Engineer: The target is the Surface-adhesin protein E-like domain-containing protein from Moraxella.

Target sequence: MTRLYPIALMLMTALTALPAQAADWRYILTDSDNMTIHVDYDSLKRHSFTSGGRYYTAWTKWTYPSAQKTYDGKLYRETKDFQYFDCSNQKWDFDAVYYYTSTGQQVDSATQTVSTTSSATWQRMIPDSIGAATLDSVCSLARQKFGSI

Starting minibinder: MRDFEELDLEELRFSSPEEVREFLRELIDFLEESGGDEEAEKLVQRILVQVMEEFEDREEFFEFLDELEEEDEELAEKVRRLAFLAEIKRKGIF

A model of the two together, with the target as the first chain:
Amino acid sequence: MTRLYPIALMLMTALTALPAQAADWRYILTDSDNMTIHVDYDSLKRHSFTSGGRYYTAWTKWTYPSAQKTYDGKLYRETKDFQYFDCSNQKWDFDAVYYYTSTGQQVDSATQTVSTTSSATWQRMIPDSIGAATLDSVCSLARQKFGSI
Amino acid sequence: MRDFEELDLEELRFSSPEEVREFLRELIDFLEESGGDEEAEKLVQRILVQVMEEFEDREEFFEFLDELEEEDEELAEKVRRLAFLAEIKRKGIF
């Protein structure tokens, strides 16, 4: 009856051995309307196109200072987007977006197919756009995390 | 039937809401006949972004969709779903 410490210690050790599953949100930019963008550094991964070359994927988080509306009028303050980055060709796409209230309740989502054969059908970045700045920042982080492209 | 693959997006113009409605119906038909082909989906998204740019702002376009819903609920829902994707792409450009 006095040997409960070994069991409690093992449970405590097991809990401390489990990896934390929190995102590592890194700030990227704030635009002129005070919208902010972060990228989850832990989700940042390197891939190869089947045609050759490399691309990266990561979650990004877009946070708005005021309520925004979806196309059917649902209110949100934040999105999480799963994005695809071609650093060499300056191309970008996404396959999922999730919409959240300021308290973290999901109110909507959208998905689409993204080709991983090549970035031929991906979106070309407009110079000096928010998209171009985001791509540049993510590509800098990818060089830091994985080495040269 | 329009040839959306050869459409000049920079010269896209509409004289009336009825023209926009009929254009959108043809666009949706094109997408559905493609069976959801990736190139067709991306083309449709790019065209829809251009259609949305013909409106003064986002709110004016969604008011148009509310009016469209009164006349053709199924078409309006399909266009709203595509506008959802097109809006995300616009955010990534801006």
């Amino acid at each position: 009856m006095t040997r409960l410490y070994p069991i409690a210690l093992m449970l405590m050790t097991a809990l401390t051995a489990l990896p934390a599953q929190a995102a590592d949100w890194r700030y990227i930019l704030t635009d002129s309307d005070n919208m902010t963008i972060h990228v989850d550094y832990d989700s940042l991964k390197r891939h190869s196109f089947t045609s050759g070359g490399r691309y990266y994927t990561a979650w990004t988080k877009w946070t708005y200072p005021s309520a925004q509306k979806t196309y059917d009028g649902k209110l949100y303050r934040e999105t999480k987007d799963f994005q695809y980055f071609d650093c060499s060709n300056q191309k970008w796409d996404f396959d999922a977006v999730y919409y959240y209230t300021s308290t973290g309740q999901q109110v909507d989502s959208a998905t689409q197919t993204v080709s991983t054969t090549s970035s031929a059908t991906w979106q070309r970045m407009i110079p000096d756009s928010i998209g171009a700045a985001t791509l540049d920042s993510v590509c800098s982080l990818a060089r830091q995390k994985f080495g040269s492209i | 039937m329009r040839d959306f693959e050869e459409l000049d997006l920079e010269e896209l113009r509409f004289s009336s809401p009825e023209e926009v409605r009929e254009f959108l119906r043809e666009l949706i038909d094109f997408l559905e006949e493609s069976g959801g082909d990736e190139e067709a989906e991306k083309l449709v998204q790019r065209i829809l972004v251009q259609v949305m740019e013909e409106f003064e702002d986002r709110e004016e376009f969604f008011e148009f969709l509310d009016e469209l819903e009164e006349e053709d609920e199924e078409l309006a829902e399909k266009v709203r779903r595509l506008a959802f994707l097109a809006e995300i792409k616009r955010k990534g450009i801006f």

Analyst: All structures and outcomes here are computed, with no experimental confirmation.

Engineer: Is binding preserved in the Arg58Tyr variant?

Analyst: No, predicted binding is reduced. Binder Arg58 hydrogen-bonds to the backbone of target Lys69, which a stiffer tyrosine may struggle to do. The variant has no reliable pose, so its contacts are unknown.

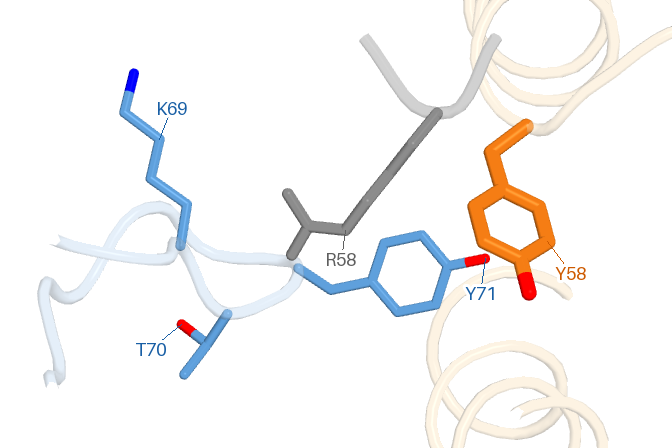
Arg58Tyr near target Lys69, Thr70 and Tyr71, with the old side chain gray, the new one orange and target residues blue. The close-ups each come from a single predicted structure, whose polar contacts are dashed; the description keeps to bonds found in a majority of the models.

Engineer: Does Lys42Gln/Arg58Tyr/Lys89Glu improve affinity?

Analyst: No, predicted affinity drops, and the pose is uncertain. Both binder lysines form salt bridges with target Asp93. Glutamine removes one charge and glutamate reverses the other, but Arg58Tyr is unfavorable alone, so their share is unclear.

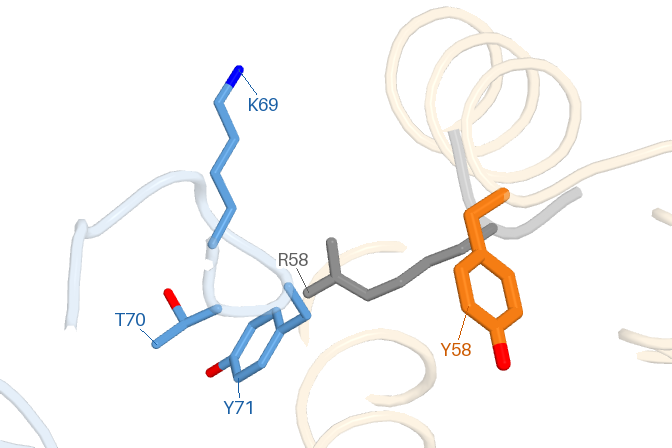
Arg58Tyr near target Lys69, Thr70 and Tyr71, with the variant overlaid on the earlier pose.

Engineer: Should I worry that Lys91Asp might wreck binding?

Analyst: Binding is predicted to worsen, yes. Binder Lys91 hydrogen-bonds to target Tyr64. No dependable pose emerges, but a short, acidic side chain may suit that spot poorly.

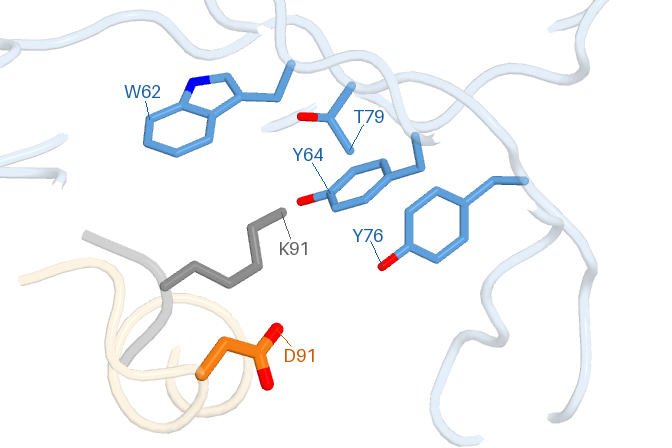
Lys91Asp near target Trp62, Tyr64, Tyr76 and Thr79.

Engineer: Verdict on Glu38Arg?

Analyst: Detrimental, by prediction. Binder Glu38 hydrogen-bonds to target Thr121 and the Ser115 backbone. Arginine donates hydrogen bonds where glutamate accepts them, a plausible mismatch, though the variant can't be placed confidently.

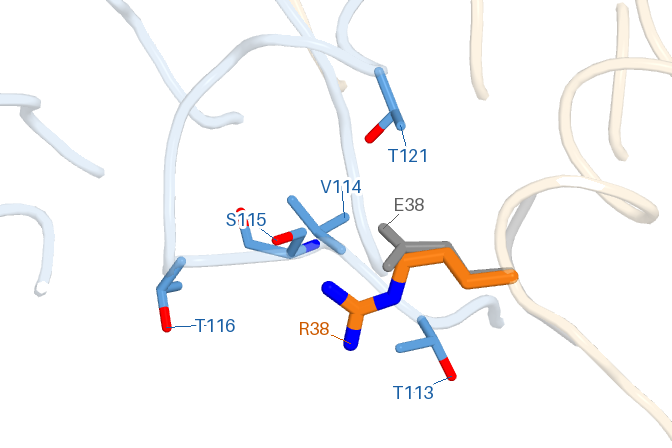
Glu38Arg near target Ser115 and Thr121, with the variant overlaid on the earlier pose.

Engineer: Does Lys42Asn/Ile88Leu/Gly92Thr weaken or strengthen the grip?

Analyst: It weakens the modelled grip and leaves the pose unresolved. Asparagine can't keep the salt bridge to target Asp93, leucine reshapes a side chain resting on target Phe94 and Val97, and threonine adds bulk where the binder's backbone bonds to target Gly131. Any could be responsible.

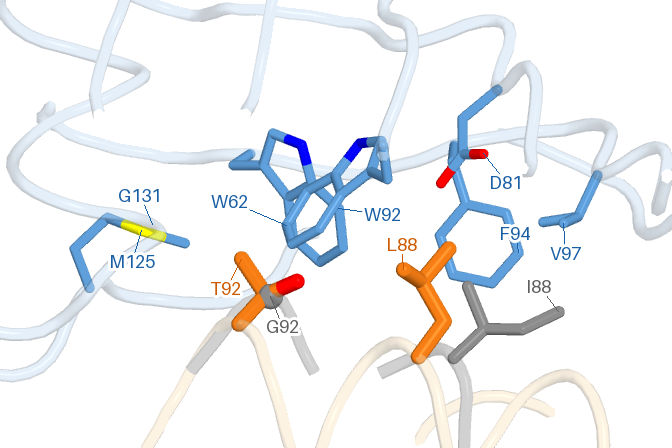
Ile88Leu and Gly92Thr near target Phe94, Val97 and Gly131.

Engineer: Would Glu38Asp/Leu85Pro/Ile88Asp make the binder better?

Analyst: Probably not; it looks worse, with no trustworthy pose. Binder Leu85 and Ile88, in the fourth helix, cover target Phe94. Proline may distort that helix, Asp88 would put charge against a hydrophobic patch, and Asp38 has less reach than glutamate. The starting design remains the best design so far.

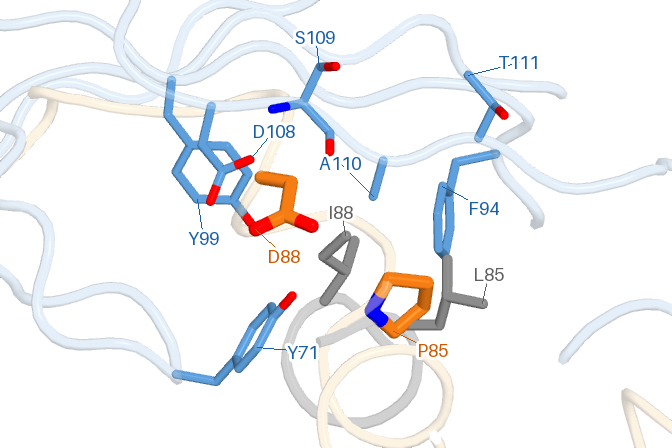
Leu85Pro and Ile88Asp near target Phe94, Tyr99 and Ala110, with the variant overlaid on the earlier pose.

Engineer: Is binding preserved with Lys42Arg?

Analyst: Preserved and improved, in the prediction. Like lysine, arginine pairs with target Asp93 and hydrogen-bonds to Gln112. It also bonds to the target's Thr113 backbone and lies against Thr121, which may explain the gain here. This becomes the best design so far.

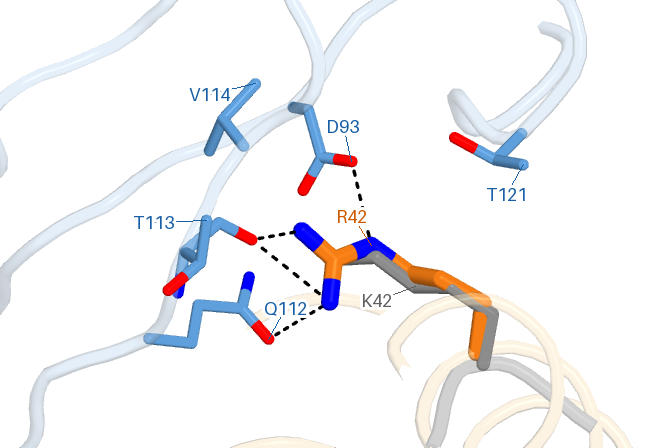
Lys42Arg near target Asp93, Gln112, Thr113 and Thr121.

Engineer: Does Arg42Thr improve affinity from there?

Analyst: No, predicted affinity drops sharply. The pose is unreliable, but threonine is uncharged and probably too short to span target Asp93, Gln112 and Thr113 as arginine does. Arg42 stays.

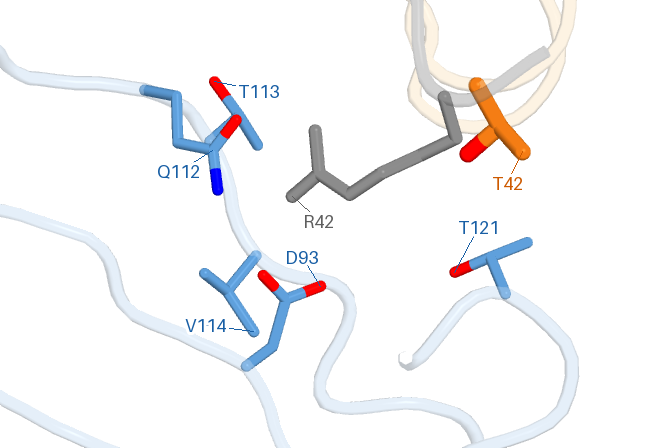
Arg42Thr near target Asp93, Gln112, Thr113 and Thr121.

Engineer: Is Phe84Met a threat to binding?

Analyst: No, it should enhance it greatly. Phenylalanine, in the binder's fourth helix, touches target Thr70, Tyr71, Asp108 and Ala110. Methionine keeps those and adds Tyr99, while binder Leu85 gains contact with target Ala110. A flexible chain seems to fit this surface better than a rigid ring. The edit carries forward.

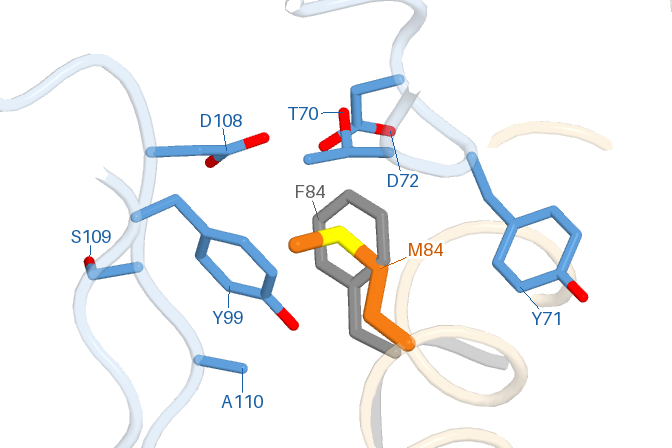
Phe84Met near target Thr70, Tyr71, Tyr99, Asp108 and Ala110.

Engineer: Verdict on Leu85Ile/Lys91Arg/Ile93Glu?

Analyst: Beneficial, as modelled. Binder Ile85 keeps leucine's contacts and adds target Thr111. Arg91 retains the bond to target Tyr64, adds one to Thr79, lies against Met35 and Trp62, and forms a salt bridge with Asp81. Binder Glu93 still touches target Ile126 but loses Gln123 and Ser129. Arginine's network is a tempting explanation, though no edit is isolated. All three join the best design so far.

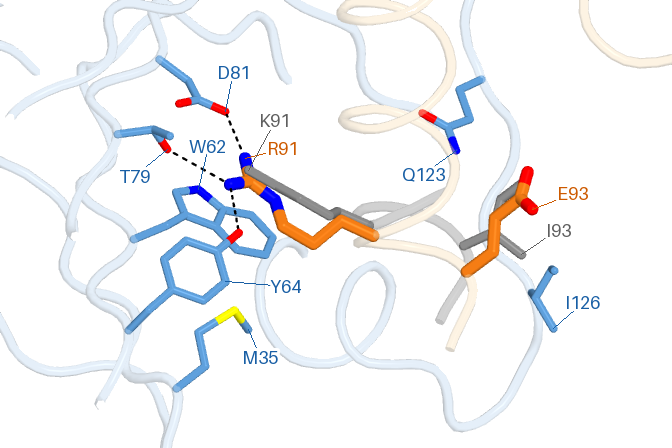
Lys91Arg and Ile93Glu near target Met35, Trp62, Tyr64, Thr79, Asp81 and Ile126.

Engineer: Does Glu87Ile weaken or strengthen the grip?

Analyst: It greatly weakens the predicted grip. Binder Glu87 rests against target Tyr71 and hydrogen-bonds to it, whereas isoleucine makes no lasting contact. Binder Glu41 and Arg58 also lose bonds to the target's backbone, suggesting that the polar contact at 87 helps position the wider interface.

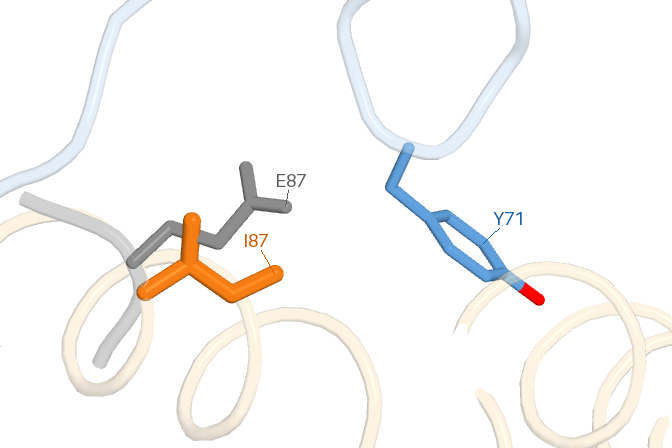
Glu87Ile near target Tyr71.

Engineer: Would Leu65Val/Arg81Gly/Lys89Pro make the binder better?

Analyst: Probably not; it looks far worse. The smaller Val65 loses touch with target Tyr71. Gly81 gives up salt bridges to target Asp72 and Asp108 and a bond to the Ser109 backbone. Pro89 still touches target Phe94 but loses the Asp93 salt bridge and bonds to Gln112 and Gln123. Glycine and proline may also destabilize the fourth helix, so the blame can't be assigned.

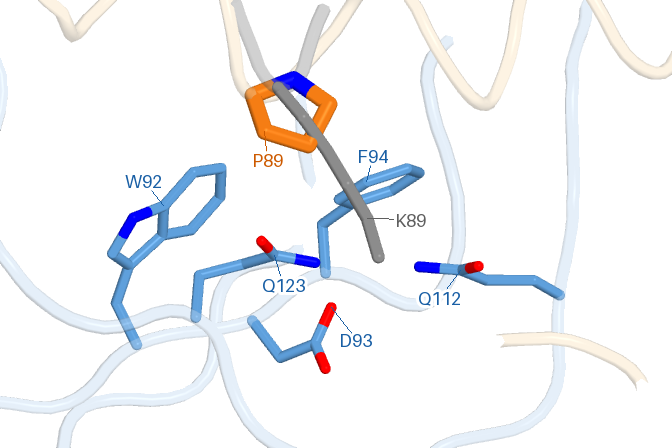
Lys89Pro near target Trp92, Asp93, Phe94, Gln112 and Gln123.

Engineer: Is binding preserved with Glu41Asp?

Analyst: Yes, predicted binding is essentially preserved. Glutamate, in the binder's second helix, touches target Gln112 and hydrogen-bonds to Thr113, while the shorter aspartate only grazes Gln112. Those bonds appear dispensable, but without a gain, Glu41 stays.

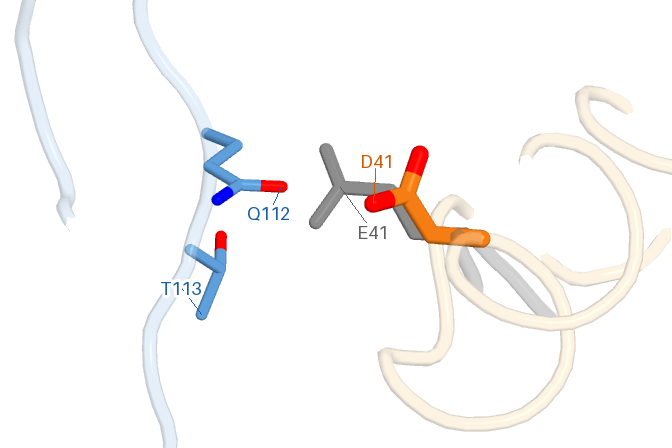
Glu41Asp near target Gln112 and Thr113.

Engineer: Does Lys89Tyr improve affinity?

Analyst: No, predicted affinity is steady. Tyrosine trades the salt bridge with target Asp93 for a hydrogen bond, keeps the bond to Gln112 and adds packing against Trp92. Binder Glu41 and Gln45 lose contacts with target Gln112, so gains and losses may cancel. Lys89 stays.

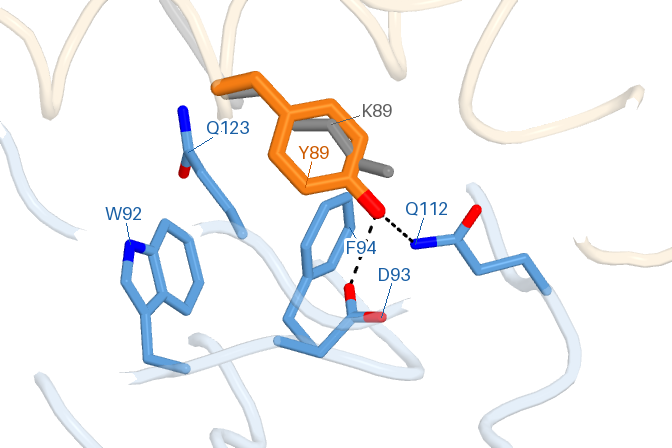
Lys89Tyr near target Trp92, Asp93, Phe94, Gln112 and Gln123.

Engineer: Should I worry about Arg42Lys/Phe62Met/Arg81Lys?

Analyst: No, the set should enhance binding. Binder Lys42 keeps target Asp93 and Gln112, losing the Thr113 bond but touching Thr121. Met62 holds target Tyr71 and loses Gly73. Lys81 keeps target Asp108 and Ser109 but drops Asp72, while binder Arg80 gains a salt bridge to Asp108. These mixed changes don't clearly explain the gain, or show that lysine itself beats arginine at 42. All three are kept.

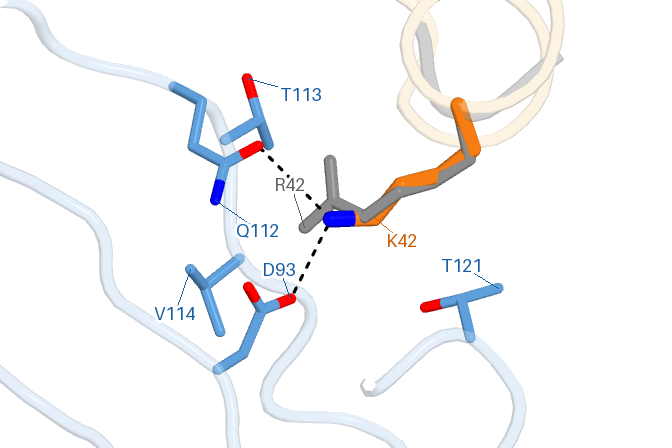
Arg42Lys near target Asp93, Gln112, Thr113 and Thr121.

Engineer: Which design is best overall?

Analyst: That one, with a confident interface and far better predicted binding than the start. It carries Phe62Met/Arg81Lys/Phe84Met/Leu85Ile/Lys91Arg/Ile93Glu, with 42 back to lysine.

Final sequence: MRDFEELDLEELRFSSPEEVREFLRELIDFLEESGGDEEAEKLVQRILVQVMEEFEDREEFMEFLDELEEEDEELAEKVRKLAMIAEIKRRGEF

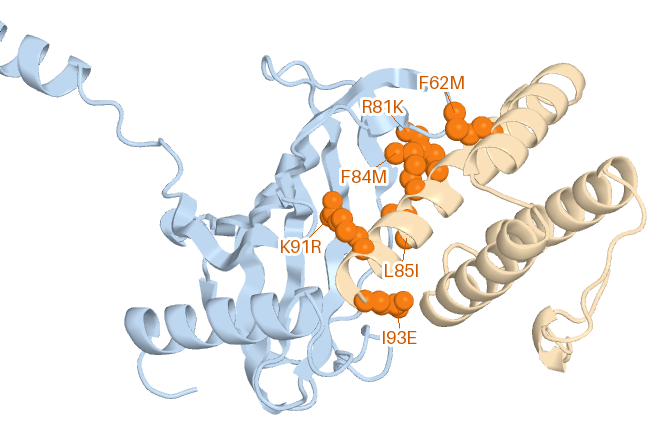
The final complex, with the target pale blue, the binder pale orange and side chains that differ from the start as orange spheres.

Engineer: What does this target want from a binder?

Analyst: The predictions favor an intact fourth helix with methionine at binder position 84, against target Tyr99 and Ala110, and branched hydrophobic residues at 85 and 88, over target Phe94. Target Tyr71 is surrounded by binder Arg58, Met62, Leu65 and a hydrogen-bonding Glu87.

They also favor long, positive side chains facing the target's aspartates: binder 42 toward Asp93, 80 and 81 toward Asp108, and 91 toward Asp81. Binder 38 seems to need a hydrogen-bond acceptor such as glutamate, while 41 tolerates aspartate and 89 tolerates tyrosine.

The single edits argue against arginine at 38, threonine at 42, tyrosine at 58, isoleucine at 87 and aspartate at 91. Proline in the fourth helix, glycine at 81 and charge at 88 also look worth avoiding, though that evidence comes only from combined edits.